# Minibinder variants against a Paramecium B30.2/SPRY domain-containing protein

Target, a B30.2/SPRY domain-containing protein from Paramecium (possibly one domain of it): MCDQMVPKNGVIKFAVQIIQISDIMIGIGFRDIVQSKGYQGCYSIGGGTYNIYHNGLCYNHDQQDKNGKQLAFTFSTNDIIIVEVDIEKKYVKWTKQSTNESFTLTIDTSKDLYPCVHLYGPSKVQILKQQFK

Starting minibinder: MNKEEFEEIKKILAKYDFSLTKDIKLTLLGPIPESIETDMDPETGDLTIKITDENGSITLKFNYKDLN

Folding the sequences together gives this model.
């Protein structure tokens, strides 16, 4: 039986509490791709991110039919967005805590993924590490 | 901002891997500590970032209008 280094727990969680909303994208990204795009590729296939936008649009790295589509959910001031990433099951899931609305995308796990939050304009947010389970 | 303060900010940015672009967009791209709090004020151009980890809290303040 081969021992391998596998991500412990396999699930990553963080929360974004919106104290004052602005243009915000919440998700995950491939560090090297996001940096190579000058942090400007978050709307594009191949841009290295999986995001939701406050108006309910979603964007992703590799699924053209779901990019720029009104598939997620709206969120605003006082909302808390829970982000759950499961590397083994290959998904990212956003949940709006107040309503339990959720949206899930399949993700490419062939490269390391990191929390990725874009804030544009006047805003106050709190980003919190969450424990697995 | 003096040179010493700038170098300290660079160390913190490298640890938590976030970026401020010319389009007044703050990007966090990396591991999340216990918490990060941000406050972007468009009237003054002030950006406050408070980072809390197991060792305590660090507050960064700079004016993004001065970065251009």
């Amino acid at each position: 039986m081969c021992d391998q280094m596998v991500p412990k727990n396999g699930v990553i969680k963080f929360a974004v509490q919106i104290i004052q909303i602005s243009d915000i994208m919440i998700g995950i990204g491939f560090r090297d791709i996001v940096q190579s795009k000058g942090y400007q590729g978050c709307y594009s296939i191949g841009g290295g991110t999986y995001n939701i936008y406050h108006n309910g649009l979603c964007y992703n790295h590799d699924q053209q039919d779901k990019n720029g589509k009104q598939l997620a959910f709206t969120f605003s001031t006082n909302d808390i967005i829970i982000v759950e990433v499961d590397i083994e099951k290959k998904y990212v899931k956003w949940t709006k805590q107040s309503t339990n609305e959720s949206f899930t995308l399949t993700i490419d796990t062939s490269k390391d993924l990191y929390p990725c939050v874009h804030l544009y304009g006047p805003s106050k947010v709190q980003i919190l590490k969450q424990q697995f389970k | 901002m003096n040179k010493e303060e700038f170098e300290e900010i660079k160390k913190i940015l490298a640890k938590y891997d976030f970026s401020l672009t010319k389009d007044i967009k703050l990007t966090l791209l990396g591991p999340i500590p216990e918490s990060i709090e941000t406050d972007m004020d468009p009237e003054t151009g002030d950006l406050t970032i408070k980072i809390t980890d197991e060792n305590g809290s660090i507050t960064l303040k700079f004016n993004y209008k001065d970065l251009n």

All structures and binding outcomes here are computational predictions, not measurements.

## L29D

Binder Leu29, in the second strand, rests against target Arg31, Val34 and Cys116. Following L29D, predicted binding is reduced, so the starting design remains the parent sequence.

The variant has no reliable docked model. Although aspartate could in principle pair with Arg31, it is shorter than leucine and costly to shield from water, which probably makes it a poor fit beside the valine and cysteine.

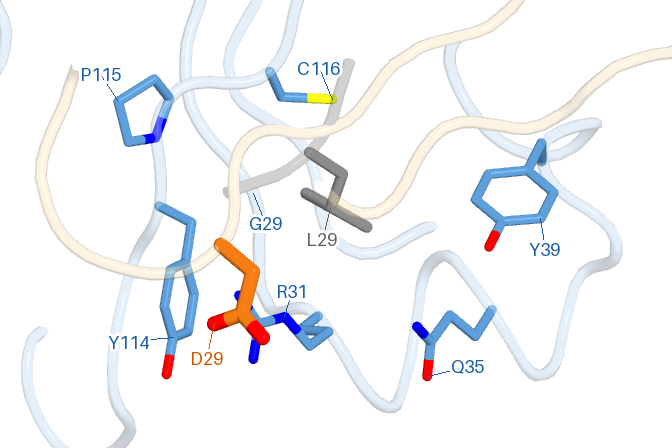
L29D laid onto the parent's pose near target Arg31, Tyr114 and Cys116, with the old side chain gray, the new one orange and target residues blue. These views use one predicted model apiece and draw its polar contacts as dashes; the description keeps to bonds found in a majority of the models.

## L26H

Binder Leu26, also in the second strand, meets target Leu119 through both backbone hydrogen bonding and side-chain contact. Computationally, the binder carrying L26H compares unfavorably with the parent sequence, and the mutation is dropped.

Its placement on the target is uncertain. Histidine keeps the same backbone groups, so the likely cost comes from replacing a leucine-to-leucine contact with a rigid, polar ring.

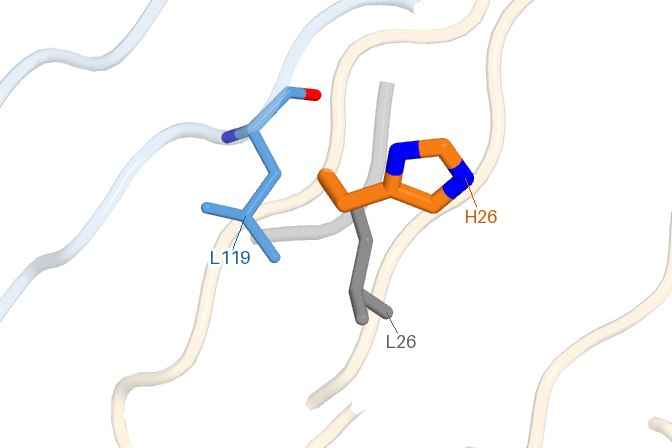
L26H beside target Leu119.

## T38I

Binder Thr38, in the third strand, touches target Leu119 and pairs its backbone with target Val125. The predicted call on T38I: it enhances binding. This variant becomes the parent sequence.

Ile38 keeps both interactions and adds side-chain contact with Val125. Trading a hydroxyl for more hydrocarbon plausibly lets it cover these two nonpolar residues more fully while still suiting a strand.

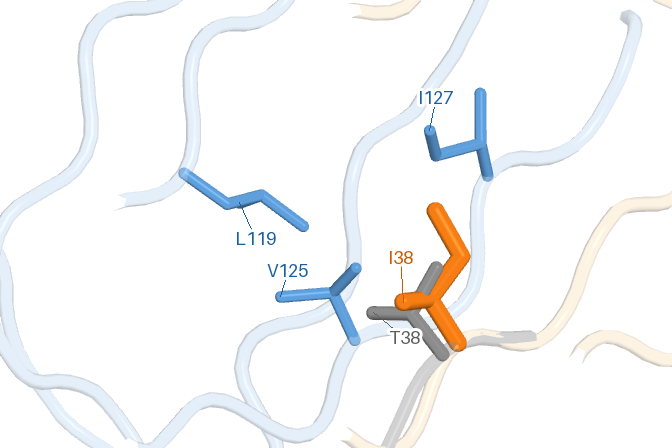
T38I with target Leu119, Val125 and Ile127.

## G30D + I32V

Both positions lie in the binder loop between the second and third strands. Gly30 makes a backbone hydrogen bond with target Pro115, and Ile32 nestles among target Phe14, Pro115, Ile127 and Lys129. After G30D + I32V, modelled binding falls sharply, and neither mutation is kept.

No dependable pose emerges. Aspartate may restrict a turn that needs glycine's flexibility, and valine may underfill the hydrophobic site, but this variant cannot separate the two effects.

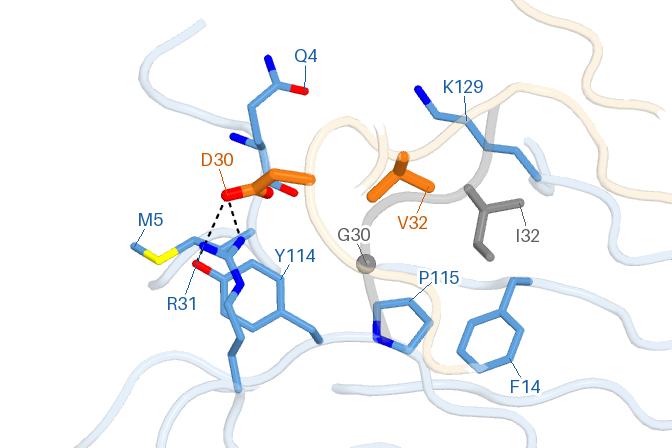
G30D + I32V near target Phe14, Tyr114, Pro115 and Lys129.

## L26I + L29Q

Binder Leu26 pairs with and leans on target Leu119. Binder Leu29 contacts target Arg31, Val34 and Cys116, and in the current parent its backbone also hydrogen-bonds to Arg31. The binder carrying L26I + L29Q is computed to bind less well than the parent sequence, which stays unchanged.

The docking is again unreliable. Glutamine brings polarity to a partly nonpolar patch, echoing L29D, while isoleucine moves the branch point at position 26 toward the backbone. Either could be responsible.

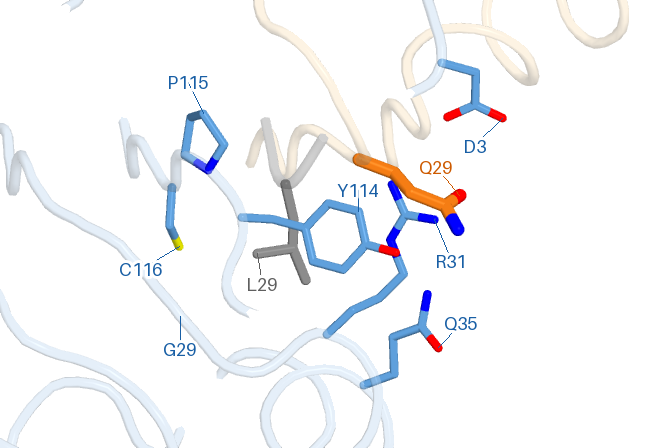
L29Q laid onto the parent's pose near target Arg31, Tyr114, Pro115 and Cys116.

## D39E

Binder Asp39, in the third strand, lies against target Lys124. The prediction for D39E is no appreciable effect on binding, so the parent retains aspartate.

Glu39 touches the same lysine. Both side chains offer a negative charge, and the flexible lysine can probably accommodate the extra length.

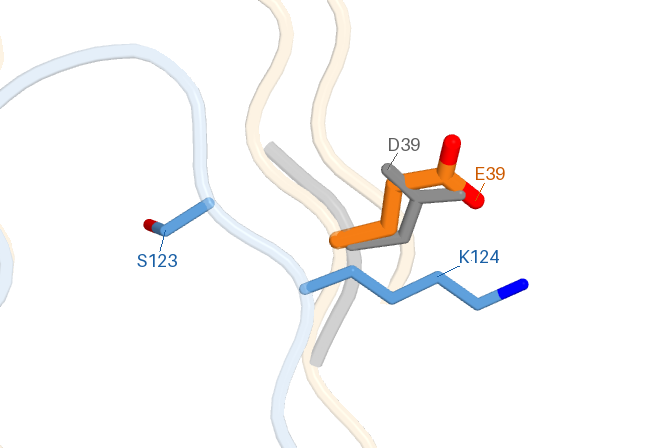
D39E with target Ser123 and Lys124.

## I38A

Binder Ile38 covers target Leu119 and Val125 and is backbone-paired with the latter. Following I38A, expected binding is weaker, and isoleucine stays.

The variant cannot be placed with confidence. Alanine's methyl group is probably too small to cover this patch, and alanine also favors strands less. Together with T38I, this suggests that the position benefits from nonpolar bulk.

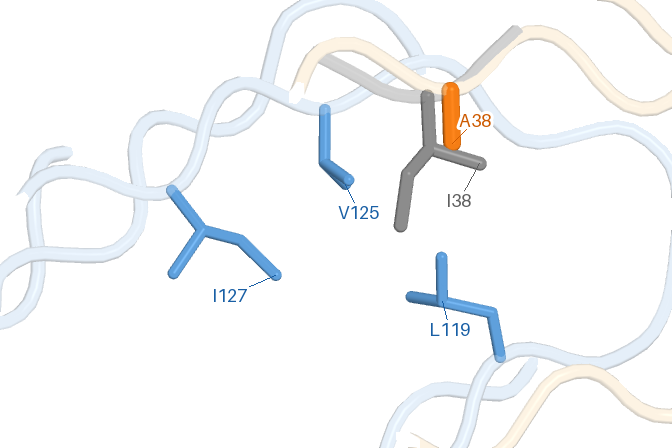
I38A with target Leu119, Val125 and Ile127.

## P33A

Binder Pro33, in the loop leading to the third strand, only grazes target Lys129. In the calculations, the binder carrying P33A compares unfavorably with the parent sequence, so proline is retained.

No trustworthy pose is found, and so marginal a contact hardly explains the loss. Proline restricts the backbone and may help hold neighboring binder Ile32 in position.

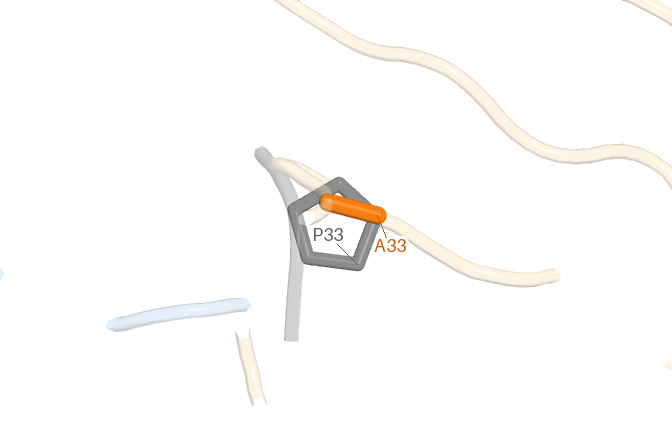
P33A, with no target residue near enough to draw.

## I36L

Binder Ile36, in the third strand, forms backbone hydrogen bonding with target Ile127. Predicted call for I36L: reduced binding. The mutation is not adopted.

Leu36 preserves the pairing and even adds side-chain contact with Ile127, so the contacts do not account for the result. Isoleucine's stronger preference for strands, or its fit within the binder, may matter more than the added contact.

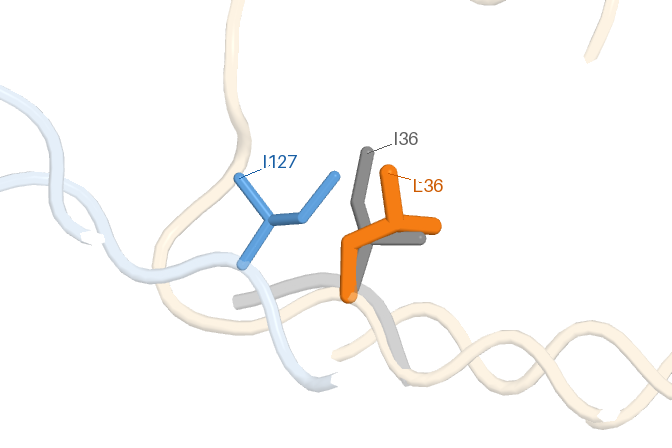
I36L beside target Ile127.

## I24V

Binder Ile24, in the second strand, makes only glancing contact with target Leu119, Tyr120 and Gly121. With I24V, modelled binding is essentially unaltered, and the parent sequence stands.

Val24 skims the same residues. It remains hydrophobic and strand-friendly, and the missing carbon apparently contributes little at this edge of the interface.

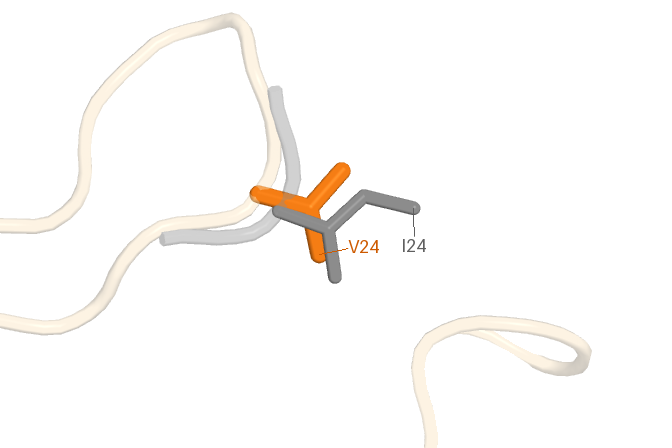
I24V, with no target residue close enough to be shown.

## I32S

Binder Ile32 reaches from its loop to target Phe14, Pro115, Ile127 and Lys129. Computationally, the binder carrying I32S binds far less well than the parent sequence, and the mutation is discarded.

There is no credible docked model. Small, polar serine would leave a largely hydrophobic site unfilled. This single mutation shows how much the prediction depends on Ile32, though it does not establish that I32V caused the earlier double mutant's decline.

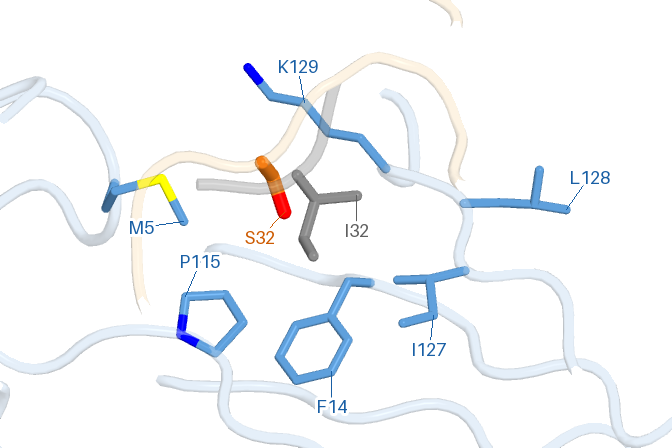
I32S with target Phe14, Pro115, Ile127 and Lys129.

## K25R

Binder Lys25, in the second strand, lies against target Tyr39, His118 and Tyr120, hydrogen-bonding to Tyr120 and to the backbone of Tyr39. For K25R, the predicted call is little change in binding. Lysine stays in the parent.

Arg25 touches and hydrogen-bonds to His118 but gives up the tyrosine interactions. Either long, positive side chain seems able to find partners among these polar aromatic residues.

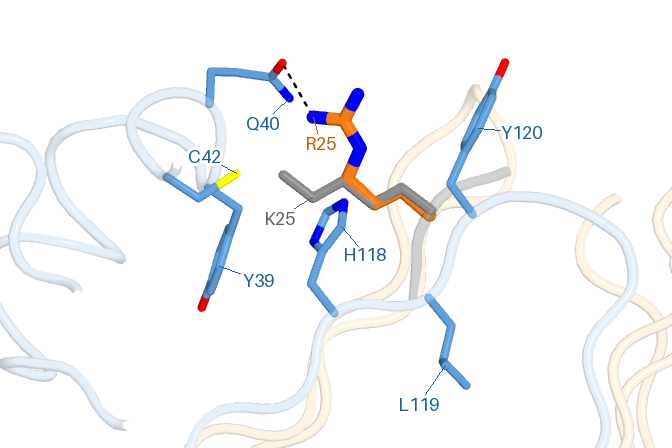
K25R with target Tyr39, His118 and Tyr120.

## L28F

Binder Leu28, in the second strand, engages target Val117 through backbone hydrogen bonding. Following L28F, predicted binding is enhanced, and the variant takes over as the parent sequence.

Phe28 maintains the pairing and reaches target Ile127. The larger ring probably fills nonpolar space that leucine leaves open.

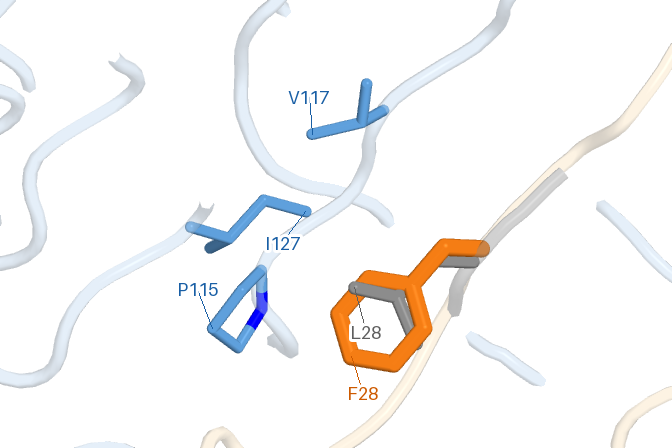
L28F with target Pro115, Val117 and Ile127.

## E34D

Binder Glu34, in the third strand, is paired backbone to backbone with target Lys129. The binder carrying E34D is computed to bind comparably to the parent sequence, which keeps glutamate.

Asp34 holds the same pairing, as might be expected of a main-chain interaction. The hydrogen bond between binder Gly30 and target Pro115 disappears, with no evident overall cost.

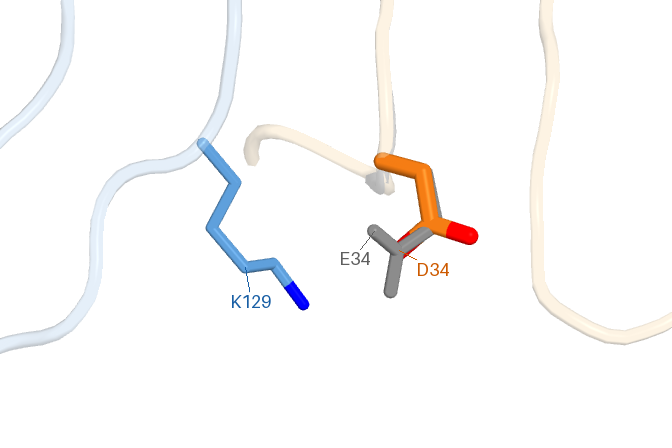
E34D beside target Lys129.

## K3E + P31E

Binder Lys3, in the first helix, has no persistent target contact, while binder Pro31 sits in the loop against target Gln4 and Tyr114. The predicted call on K3E + P31E: enhanced binding. Both mutations enter the parent sequence.

Glu3 stays clear of the target. Glu31 touches target Met5 and Tyr114, and the backbone of binder Leu29 loses its hydrogen bond to target Arg31. A more adaptable loop or the added negative charge might help, but neither mutation is tested alone, so neither can be credited.

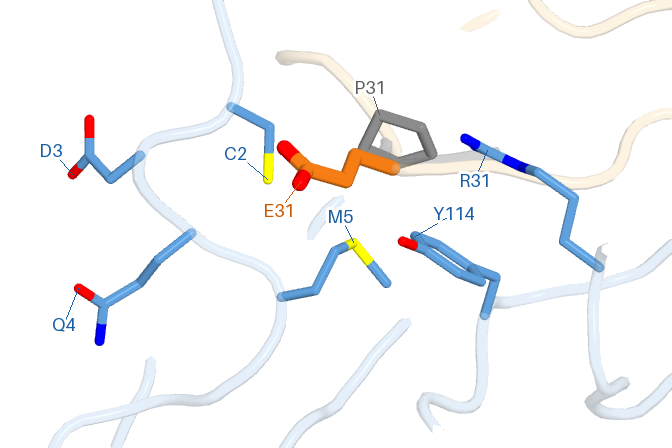
P31E near target Gln4, Met5, Arg31 and Tyr114.

## E5K

Binder Glu5, in the first helix, makes no lasting contact with the target. After E5K, modelled binding is stronger, and the mutation is carried forward.

Lys5 makes no lasting contact either, so the interface offers no direct explanation. Reversing a charge in this acidic stretch could ease repulsion within the binder's own helix.

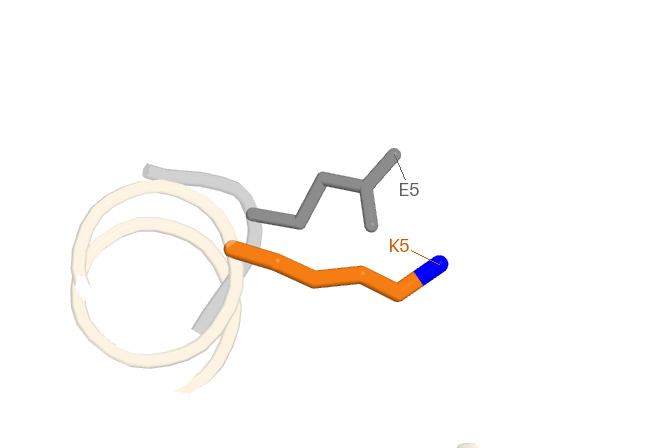
E5K, with no target residue within drawing range.

## M40H

Binder Met40, in the third strand, touches target Leu119 and pairs its backbone with target Ser123. Computationally, the binder carrying M40H compares favorably with the parent sequence and replaces it.

His40 retains the pairing but loses the Leu119 contact. Nearby, binder Asp39 gains a salt bridge with target Lys124, and binder Pro42 gains contact with target Gly121. The benefit may therefore come from how this end of the strand settles against the target.

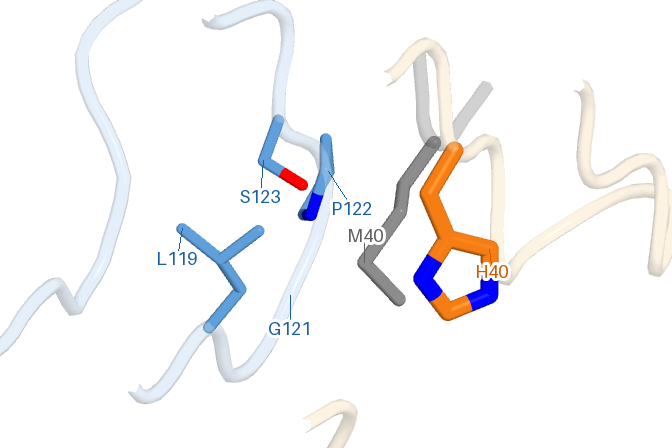
M40H with target Leu119, Gly121, Pro122 and Ser123.

## S19T

Binder Ser19, in the first strand, rests against target Tyr39. The prediction for S19T is that binding stays about the same, so serine is kept.

Thr19 preserves the contact and adds a hydrogen bond to Tyr39. Elsewhere, binder Glu31 picks up contact with target Met5, while the salt bridge from binder Asp39 to target Lys124 is lost. These changes may offset one another.

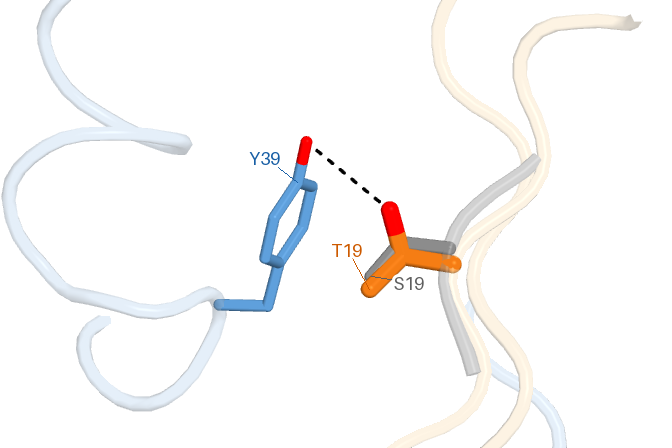
S19T beside target Tyr39.

## I38Y

Binder Ile38 lies over target Leu119 and Val125, with its backbone bonded to Val125. Following I38Y, predicted binding is largely unaltered, and the parent keeps isoleucine.

Tyr38 maintains these interactions and extends to target Ser123. Binder Ile32 and His40 gain contacts with target Leu128 and Pro122, respectively. However, binder Lys25 loses its hydrogen bond to target Tyr39 and its contact with His118, and binder Pro42 loses target Gly121. An aromatic ring appears to cover the nonpolar patch adequately, with no net benefit from its extra size.

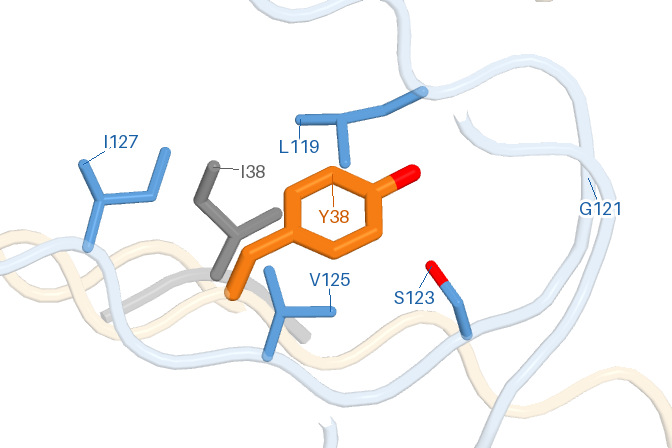
I38Y with target Leu119, Ser123, Val125 and Ile127.

## The resulting design

The best design carries K3E + E5K + L28F + P31E + T38I + M40H. It is predicted to bind far better than the starting design, with a confidently modelled interface.

Final sequence: MNEEKFEEIKKILAKYDFSLTKDIKLTFLGEIPESIEIDHDPETGDLTIKITDENGSITLKFNYKDLN

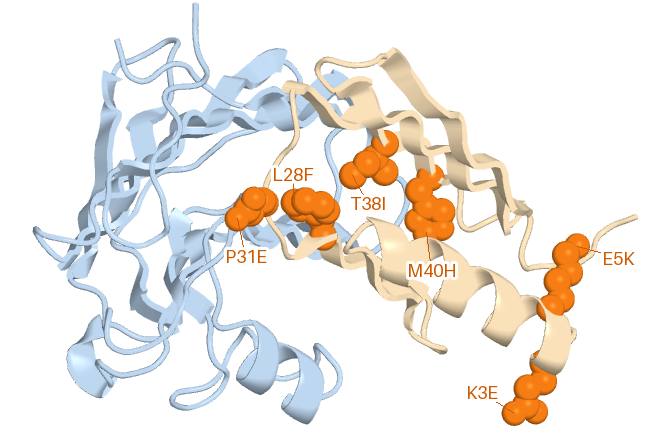
The whole final complex, with the target pale blue, the binder pale orange and side chains that differ from the start as orange spheres.

## What this target wants from a binder

The predictions favor two binder strands that pair with the target's backbone. Binder Leu26 and Phe28 pair with target Leu119 and Val117, while binder Glu34, Ile36, Ile38 and His40 pair with target Lys129, Ile127, Val125 and Ser123.

Hydrophobic side chains appear to anchor this arrangement, above all binder Ile32 in the site around target Phe14, Pro115 and Ile127. The models also favor leucine at binder positions 26 and 29, isoleucine at 36, and a substantial nonpolar or aromatic group at 38. Phenylalanine is preferred at 28, although its contact with target Ile127 does not persist in the final model, and histidine is preferred to methionine at 40.

The polar contacts seem more forgiving: binder position 25 accepts lysine or arginine, 34 and 39 accept either acid, and 19 accepts serine or threonine. Binder Asp17 forms a salt bridge with target Arg31, and binder Thr27 hydrogen-bonds to target His118, but neither position is varied. The gains with E5K and K3E + P31E lack a clear contact explanation and are harder to generalize.

The predictions argue against polar replacements at binder positions 26, 29 and 32, alanine at 33 or 38, leucine at 36, and the G30D + I32V combination.